Side-chain substitutions in a minibinder against a DUF4145 domain-containing protein

The surface covered by the binder is largely helical, with exposed aromatic and aliphatic side chains bordered by polar residues and loops. It belongs to a DUF4145 domain-containing protein from Alphaproteobacteria. Binding has not been measured; all structures and effects described here are computed predictions.

Target sequence: MRQSRTPRPTLETAHSFHREGVFRVGGDHVSDEERMRLAREVSDTLHNLIKAEFPRTNHLEYAVLKSHLIVEHAITEYIRCTSSILVEPQHVRFSFHQKVEIAYLMGLGAHDPILLPSIERLNKIRNQAAHSFVLDRALVDEMLRINSEDYEEFEIRDDRDRIKRLRWLSAFIVGHISAGITVAAFWSSKSNQALLAEGRRKNEAD

Starting binder, 78 residues: HDKKIEKLLRLFLSKPFIGKIAVVIRYISSHPYKKDKKFSPRELRKILKRFLPDDDYDDYEYIVGKLRFVIFVLKLFI

Structure prediction before any mutation:
Amino acid sequence: MRQSRTPRPTLETAHSFHREGVFRVGGDHVSDEERMRLAREVSDTLHNLIKAEFPRTNHLEYAVLKSHLIVEHAITEYIRCTSSILVEPQHVRFSFHQKVEIAYLMGLGAHDPILLPSIERLNKIRNQAAHSFVLDRALVDEMLRINSEDYEEFEIRDDRDRIKRLRWLSAFIVGHISAGITVAAFWSSKSNQALLAEGRRKNEAD
Amino acid sequence: HDKKIEKLLRLFLSKPFIGKIAVVIRYISSHPYKKDKKFSPRELRKILKRFLPDDDYDDYEYIVGKLRFVIFVLKLFI
């Protein structure tokens, strides 16, 4: 990874992402092994969510709404796992956009230029779906190209192709978020924080 | 190095992916880590398609998403 980006700024982004590990599932006193087990269980649930909830449909608008719900759930789980602040049963519900901003401040996607634009465009398209009879297929196709920029051939012939690519984009986003959860659990250990600090010193020294 | 990377990958990835992880670990271990080595989504997709040709493409994309984050973390240890 040094780089999908220039060597120094990307490594500094990784170092600036460093915060004391916070992982709240299971409480404050669970062992490192149990913490990692809990994080993997959340990640498995997110993977199964794609398989269980992404619809078998020919209706692009419905697929967009379901993809948006799946991604929002994954972001909500990231925030829940990495922050004690979100134990709010009745007081305030964050919008999708607010959840994305909170997750970003907690470090999600700061080092991957594909993730945040994909999520933001998905939200824009879903909001259009709430206000329009027919989605703008050009906007959908533009979003789908973000994750497909490395393919030599990119062909979208109809909505069936769009829905297939949307499922792939959703899986990519959820996979990245699930890794963020397990990384947060990993960094919550003081011994692992020491390893991170050593890695930062090596990278800064070049 | 290879054992440290394998241990870290097993910590991050679930039991259903252990077989798939072994393929990825073996490939990554055969290529020395350097600070400026990148594994783009395209490279990761090629690796997964080469070694796990029977999997659904959305499983590839999920794994690519995970690996982009995990490889970044692994470089902090190497």
């Amino acid at each position: 990874m040094r780089q999908s980006r220039t060597p120094r700024p990307t490594l500094e982004t990784a170092h600036s992402f460093h915060r004391e590990g916070v992982f709240r599932v299971g409480g404050d006193h669970v062992s490192d092994e149990e913490r990692m087990r809990l994080a993997r269980e959340v990640s498995d649930t997110l993977h199964n969510l794609i398989k269980a909830e992404f619809p078998r449909t020919n209706h692009l608008e419905y697929a967009v709404l379901k993809s948006h719900l799946i991604v929002e759930h994954a972001i909500t789980e990231y925030i829940r796992c990495t922050s004690s602040i979100l134990v709010e049963p009745q007081h305030v519900r964050f919008s999708f956009h607010q959840k994305v901003e909170i997750a970003y401040l907690m470090g999600l996607g700061a080092h991957d230029p594909i993730l945040l634009p994909s999520i933001e465009r998905l939200n824009k398209i879903r909001n259009q779906a709430a206000h329009s009879f027919v989605l703008d297929r050009a906007l959908v196709d533009e979003m789908l190209r973000i994750n497909s920029e490395d393919y030599e051939e990119f062909e979208i012939r109809d909505d069936r192709d769009r829905i297939k690519r949307l499922r792939w984009l959703s899986a990519f986003i959820v996979g990245h978020i699930s890794a963020g959860i397990t990384v947060a659990a990993f960094w919550s250990s003081k011994s692992n924080q020491a390893l991170l600090a050593e890695g930062r010193r090596k990278n800064e020294a070049d | 190095h290879d054992k440290k990377i394998e241990k870290l990958l097993r910590l991050f990835l679930s039991k259903p992916f252990i077989g798939k992880i072994a393929v990825v670990i073996r490939y990554i271990s055969s290529h020395p880590y350097k600070k400026d080595k990148k594994f783009s989504p395209r490279e990761l997709r090629k690796i997964l398609k080469r070694f796990l040709p029977d999997d659904d493409y959305d499983d590839y994309e999920y794994i690519v998403g995970k690996l982009r984050f995990v490889i970044f973390v692994l470089k902090l240890f190497i």

The binder's fourth helix makes most of the initial contacts, running along the target from Arg167 to Trp187. Its first helix lies against the target's Met36 and Phe186, while the intervening segments reach Asp44, His47 and Tyr151. Each design is built on, and compared with, the baseline, meaning the best design up to that point.

Design 1. Under F12W, L13F and I71V together, predicted affinity for the target holds steady. In the first helix, Trp12 covers the same target residues as the phenylalanine it replaces: Thr182, Val183 and Phe186. Leu13, in the following loop, only grazes the target's Arg40, and Phe13 makes no persistent contact. Position 71, in the fourth helix, stays off the interface with either side chain. The added aromatic bulk appears to find no new surface, and the starting design remains the baseline.

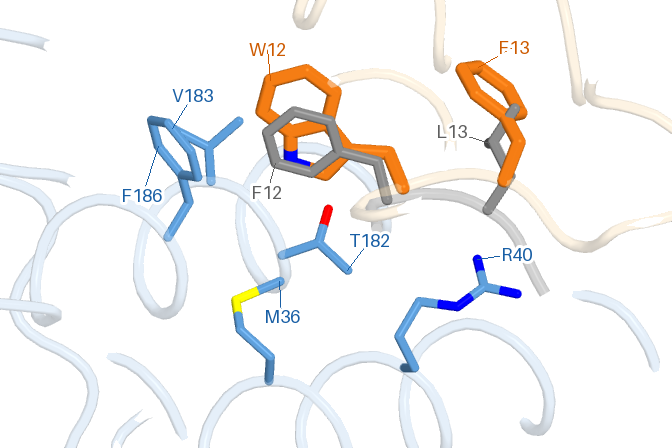
F12W and L13F near the target's Arg40, Thr182, Val183 and Phe186, with old side chains in gray, new ones in orange and target residues in blue. Throughout, dashed lines are the polar contacts of just the one model drawn; some don't hold up in repeat predictions, and the text doesn't count them.

Design 2. Affinity following G65Q, with the baseline as reference, is predicted to decrease sharply. Gly65 lies in the fourth helix, where its backbone hydrogen-bonds to the target's His176. With glutamine there, no reliable binding arrangement emerges, so new contacts cannot be described. Glycine lets helices approach very closely, and the likely explanation is that a long side chain has no room. Gly65 is retained.

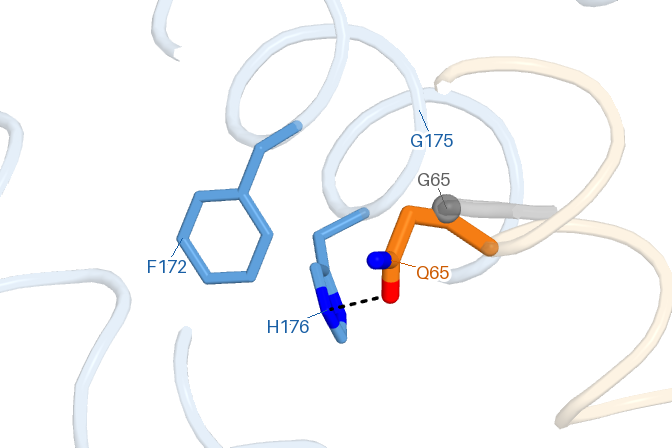
G65Q beside the target's Phe172, Gly175 and His176.

Design 3. In the K66A variant, interaction with the target is predicted to be favoured. Lys66, next along the helix, rests on the target's Gly175 and Ala179 and hydrogen-bonds to Ser178, whereas alanine only brushes Gly175, His176 and Ala179. Nearby contacts rearrange: the binder's Ser14 gains a hydrogen bond to Arg40, while its Phe12 loses touch with Val183 and Phe186. The contacts alone do not explain the gain, but a small, helix-favouring residue may suit this uncharged patch better than a long, charged one. K66A enters the baseline.

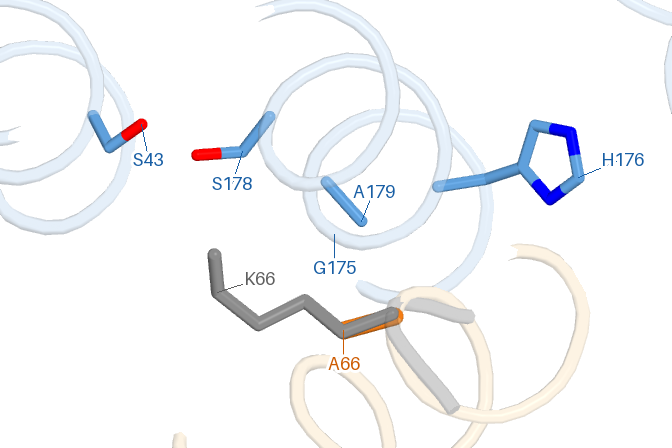
K66A facing the target's Gly175, His176, Ser178 and Ala179.

Design 4. Under Y62F, modelled affinity is essentially unchanged. Tyr62, in the fourth helix, sits against the target's His47, Val174, Gly175 and Ser178, and hydrogen-bonds to Ser178 and the backbone of Ser43. Phenylalanine preserves the packing without these bonds, which suggests that the ring matters more than the hydroxyl. The baseline keeps tyrosine.

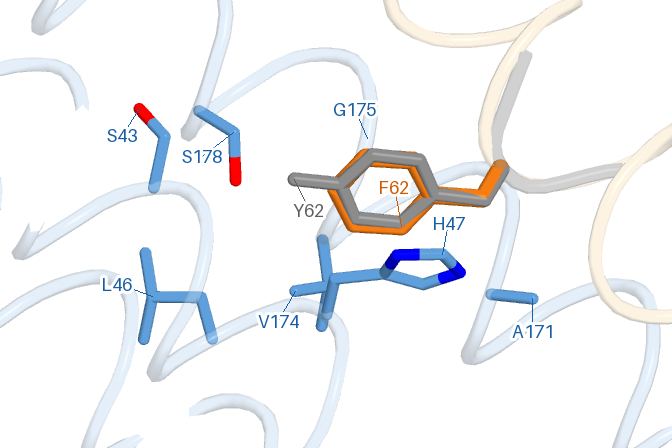
Y62F among the target's Ser43, His47, Val174, Gly175 and Ser178.

Design 5. Following K75Q, predicted affinity is maintained relative to the baseline. Lys75, near the end of the fourth helix, engages the target only through a backbone hydrogen bond to Asn203, and Gln75 has no lasting contact. This peripheral interaction seems dispensable, and the substitution is not adopted.

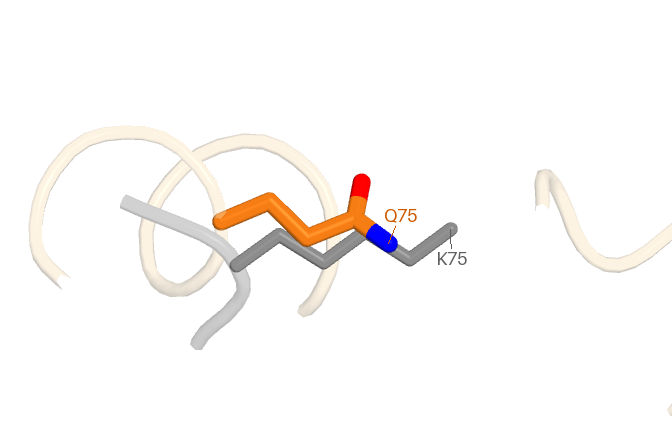
K75Q, with no target residue close enough to be drawn.

Design 6. In the variant combining K15E, F17Q and Y62F, interaction with the target is expected to be unaffected. In the second helix, Lys15 forms a salt bridge with the target's Asp44; glutamate instead lies against Arg40 and brings a like charge near Asp44. Gln17 takes over the contact of Phe17 with the target's His47, and Phe62 again keeps its packing without the hydrogen bonds. The charge reversal is tolerated in this combination, although opposing effects could be hidden. The baseline stands.

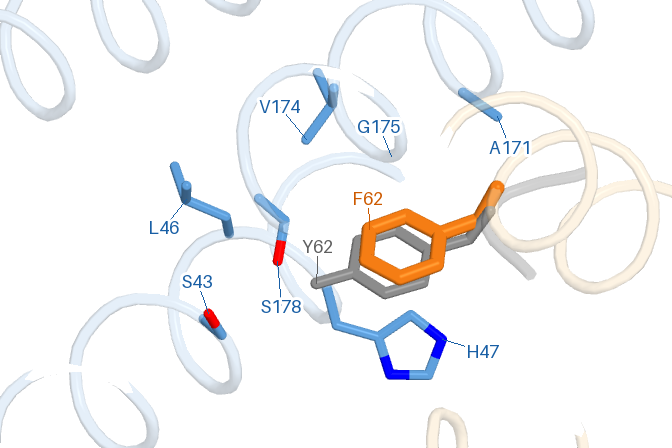
Y62F, one substitution of this design, near the target's Ser43, His47, Val174 and Ser178.

Design 7. Under E61S, computed affinity stays level. Glu61, in the fourth helix, lies against the target's Trp168, and the shorter serine still reaches that ring. Neither the length nor the negative charge of glutamate appears essential, but removing them offers no advantage, and Glu61 remains.

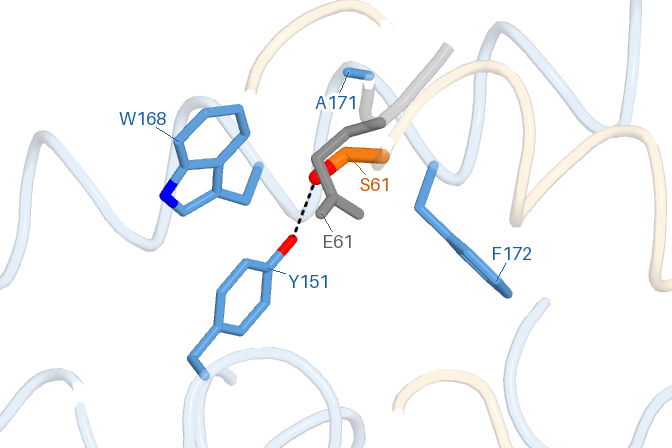
E61S near the target's Tyr151, Trp168 and Phe172.

Design 8. Affinity following F69R is predicted to increase over the baseline. Phe69, in the middle of the fourth helix, covers the target's His176, Ala179, Gly180 and Val183. Arginine keeps these contacts and adds a salt bridge to Glu20, in a target loop. It plausibly suits the site because its hydrocarbon stem can lie on the helix while its charged tip reaches the acid beyond. The binder's Phe12 also regains Val183 and Phe186. F69R is carried forward.

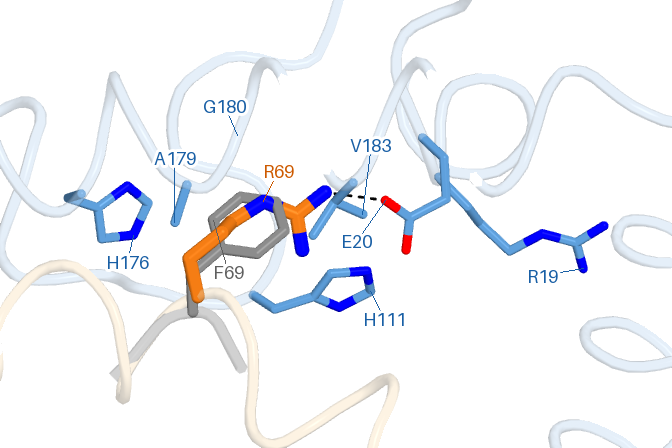
F69R with the target's Glu20, His176, Ala179, Gly180 and Val183.

Design 9. In the L76M variant, the modelled interaction is neither favoured nor disfavoured. Leu76, near the binder's C-terminus, rests on the target's Trp187, and the more flexible methionine extends to Leu196 as well. At the same time, the binder's Leu8 loses its contact with Phe186. Either hydrophobic side chain seems adequate here, and the baseline is unchanged.

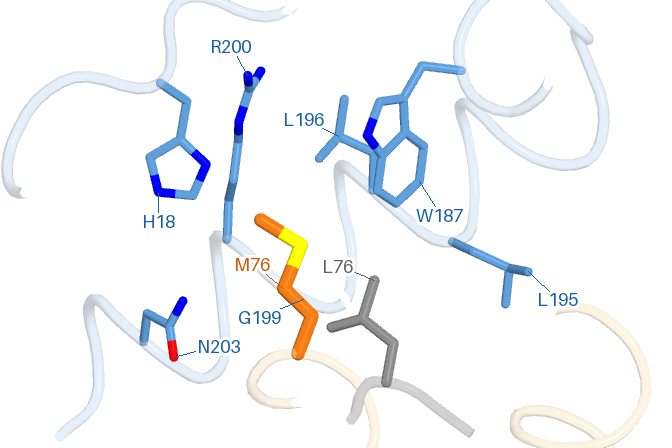
L76M beside the target's Trp187, Leu196 and Gly199.

Design 10. Under Y62F, now on a baseline containing Arg69, predicted affinity holds steady. Phenylalanine gives up the hydrogen bond to the target's Ser178, keeps the packing around His47, Val174 and Gly175, and also touches Leu46. As before, the aromatic ring appears sufficient, and Tyr62 stays in place.

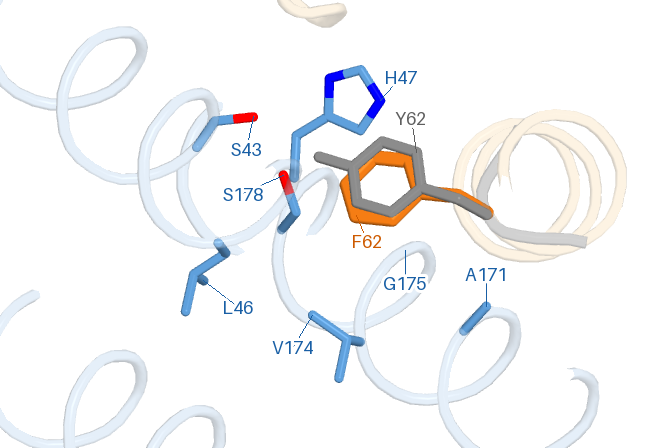
Y62F with the target's Leu46, His47, Val174, Gly175 and Ser178.

Design 11. Following Y57I, V64M and R69Q, all in the fourth helix, predicted affinity decreases against the baseline. Ile57 retains the contact of Tyr57 with the target's Trp168, but Met64 only skims Phe172, against which valine sits firmly. Gln69 still covers His176, Ala179 and Gly180, yet loses Val183 and the salt bridge to Glu20. Losing that bridge is a plausible cause in view of design 8, although no substitution is isolated here. None is kept.

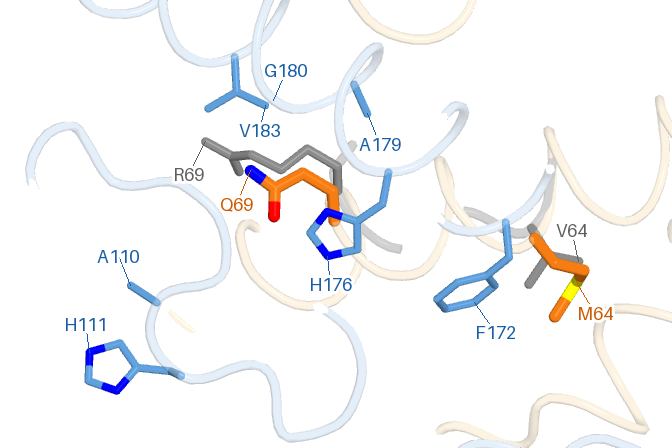
R69Q and V64M near the target's Phe172, His176, Ala179 and Val183.

Design 12. In the L8M variant, interaction with the target is predicted to be unaffected. Leucine and methionine at this first-helix position both lie against the target's Phe186. Being similar in size and hydrophobicity, they probably serve equally well, and Leu8 is retained.

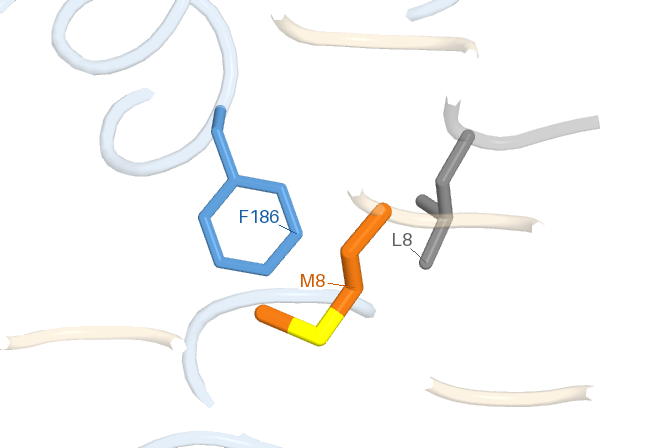
L8M against the target's Phe186.

Design 13. Under E61R, computed affinity goes down. In this baseline, Glu61 hydrogen-bonds to the target's Tyr151 and contacts Trp168. Arginine lies against both rings, but loses the hydrogen bond and places its positive charge near the target's Arg165. Since serine is tolerated in design 7, repulsion or added bulk is a likelier cause than the absence of the acid. The baseline keeps Glu61.

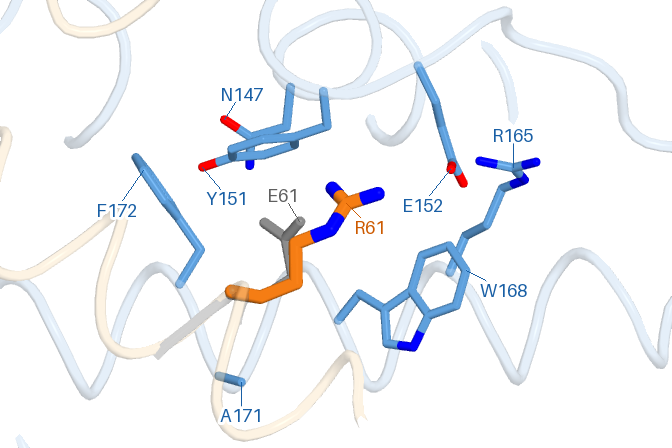
E61R among the target's Tyr151, Arg165 and Trp168.

Design 14. Affinity following D58F, with the baseline as reference, is predicted to increase. Asp58, early in the fourth helix, forms a salt bridge with the target's Arg167. Phenylalanine gives up this pairing but packs against Ile50, Lys51, Arg167 and Ala171, bridging two target helices. Despite its charges, the site offers nonpolar surface, including the stems of lysine and arginine, and burying it probably outweighs an exposed ion pair. D58F joins the baseline.

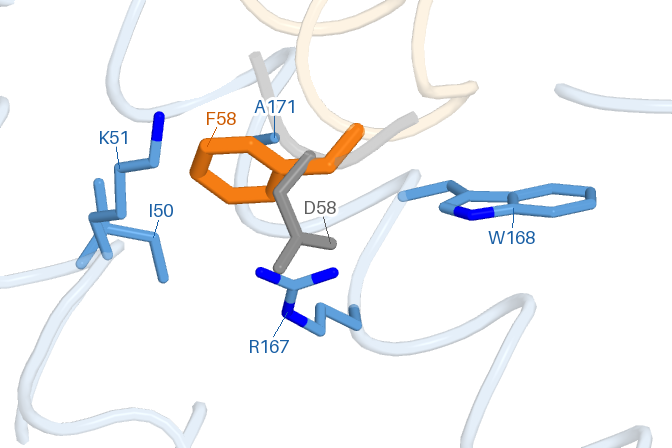
D58F with the target's Ile50, Lys51, Arg167 and Ala171.

Design 15. In the variant combining S14T, F17Q and L76M, interaction is predicted to be favoured. Ser14, in the loop after the first helix, hydrogen-bonds to the target's Asp44; threonine, with its extra methyl group, nestles against Ser43, Asp44 and His47 and hydrogen-bonds to His47 instead. Gln17 preserves the contact with His47, and Met76 reaches beyond Trp187 to Leu196 and Gly199. The backbones of the binder's Leu11 and Lys15 also gain hydrogen bonds to Arg40 and Asp44, respectively. L76M alone and the earlier combination containing F17Q are both neutral, which hints at a role for Thr14, but the gain can only be assigned to the set. All three are adopted.

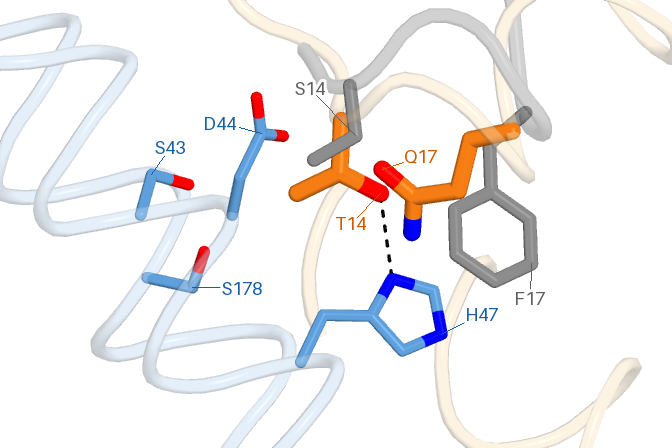
S14T and F17Q beside the target's Ser43, Asp44 and His47.

Design 15 is the best overall. It carries S14T, F17Q, D58F, K66A, F69R and L76M, its interface is modelled with confidence, and its predicted binding is far better than that of the starting design.

Final binder: HDKKIEKLLRLFLTKPQIGKIAVVIRYISSHPYKKDKKFSPRELRKILKRFLPDDDYFDYEYIVGALRRVIFVLKMFI

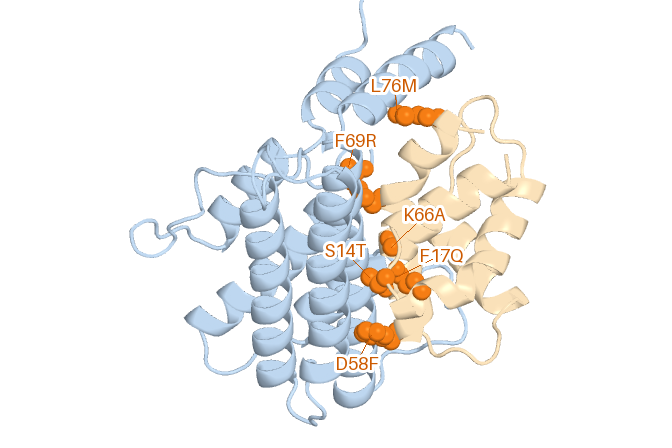
The final complex, with the target in pale blue, the binder in pale orange and the side chains that differ from the start as orange spheres.

For this target, the predictions favour a binder whose fourth helix lies close against the surface, with glycine at position 65 and alanine in preference to lysine at 66. Around these, they favour phenylalanine at 58 to cover the target's Ile50 and Ala171, an aromatic ring at 62 against His47 and Val174, and arginine at 69 to reach Glu20. Hydrophobic residues at binder positions 8, 12 and 76 cover the target's Phe186 and Trp187, with some latitude in their identity. Thr14 and Gln17 near the target's His47, together with Met76, are supported as a group. The predictions argue against a long side chain at 65, arginine at 61 near the target's Arg165, and the combination of Ile57, Met64 and Gln69.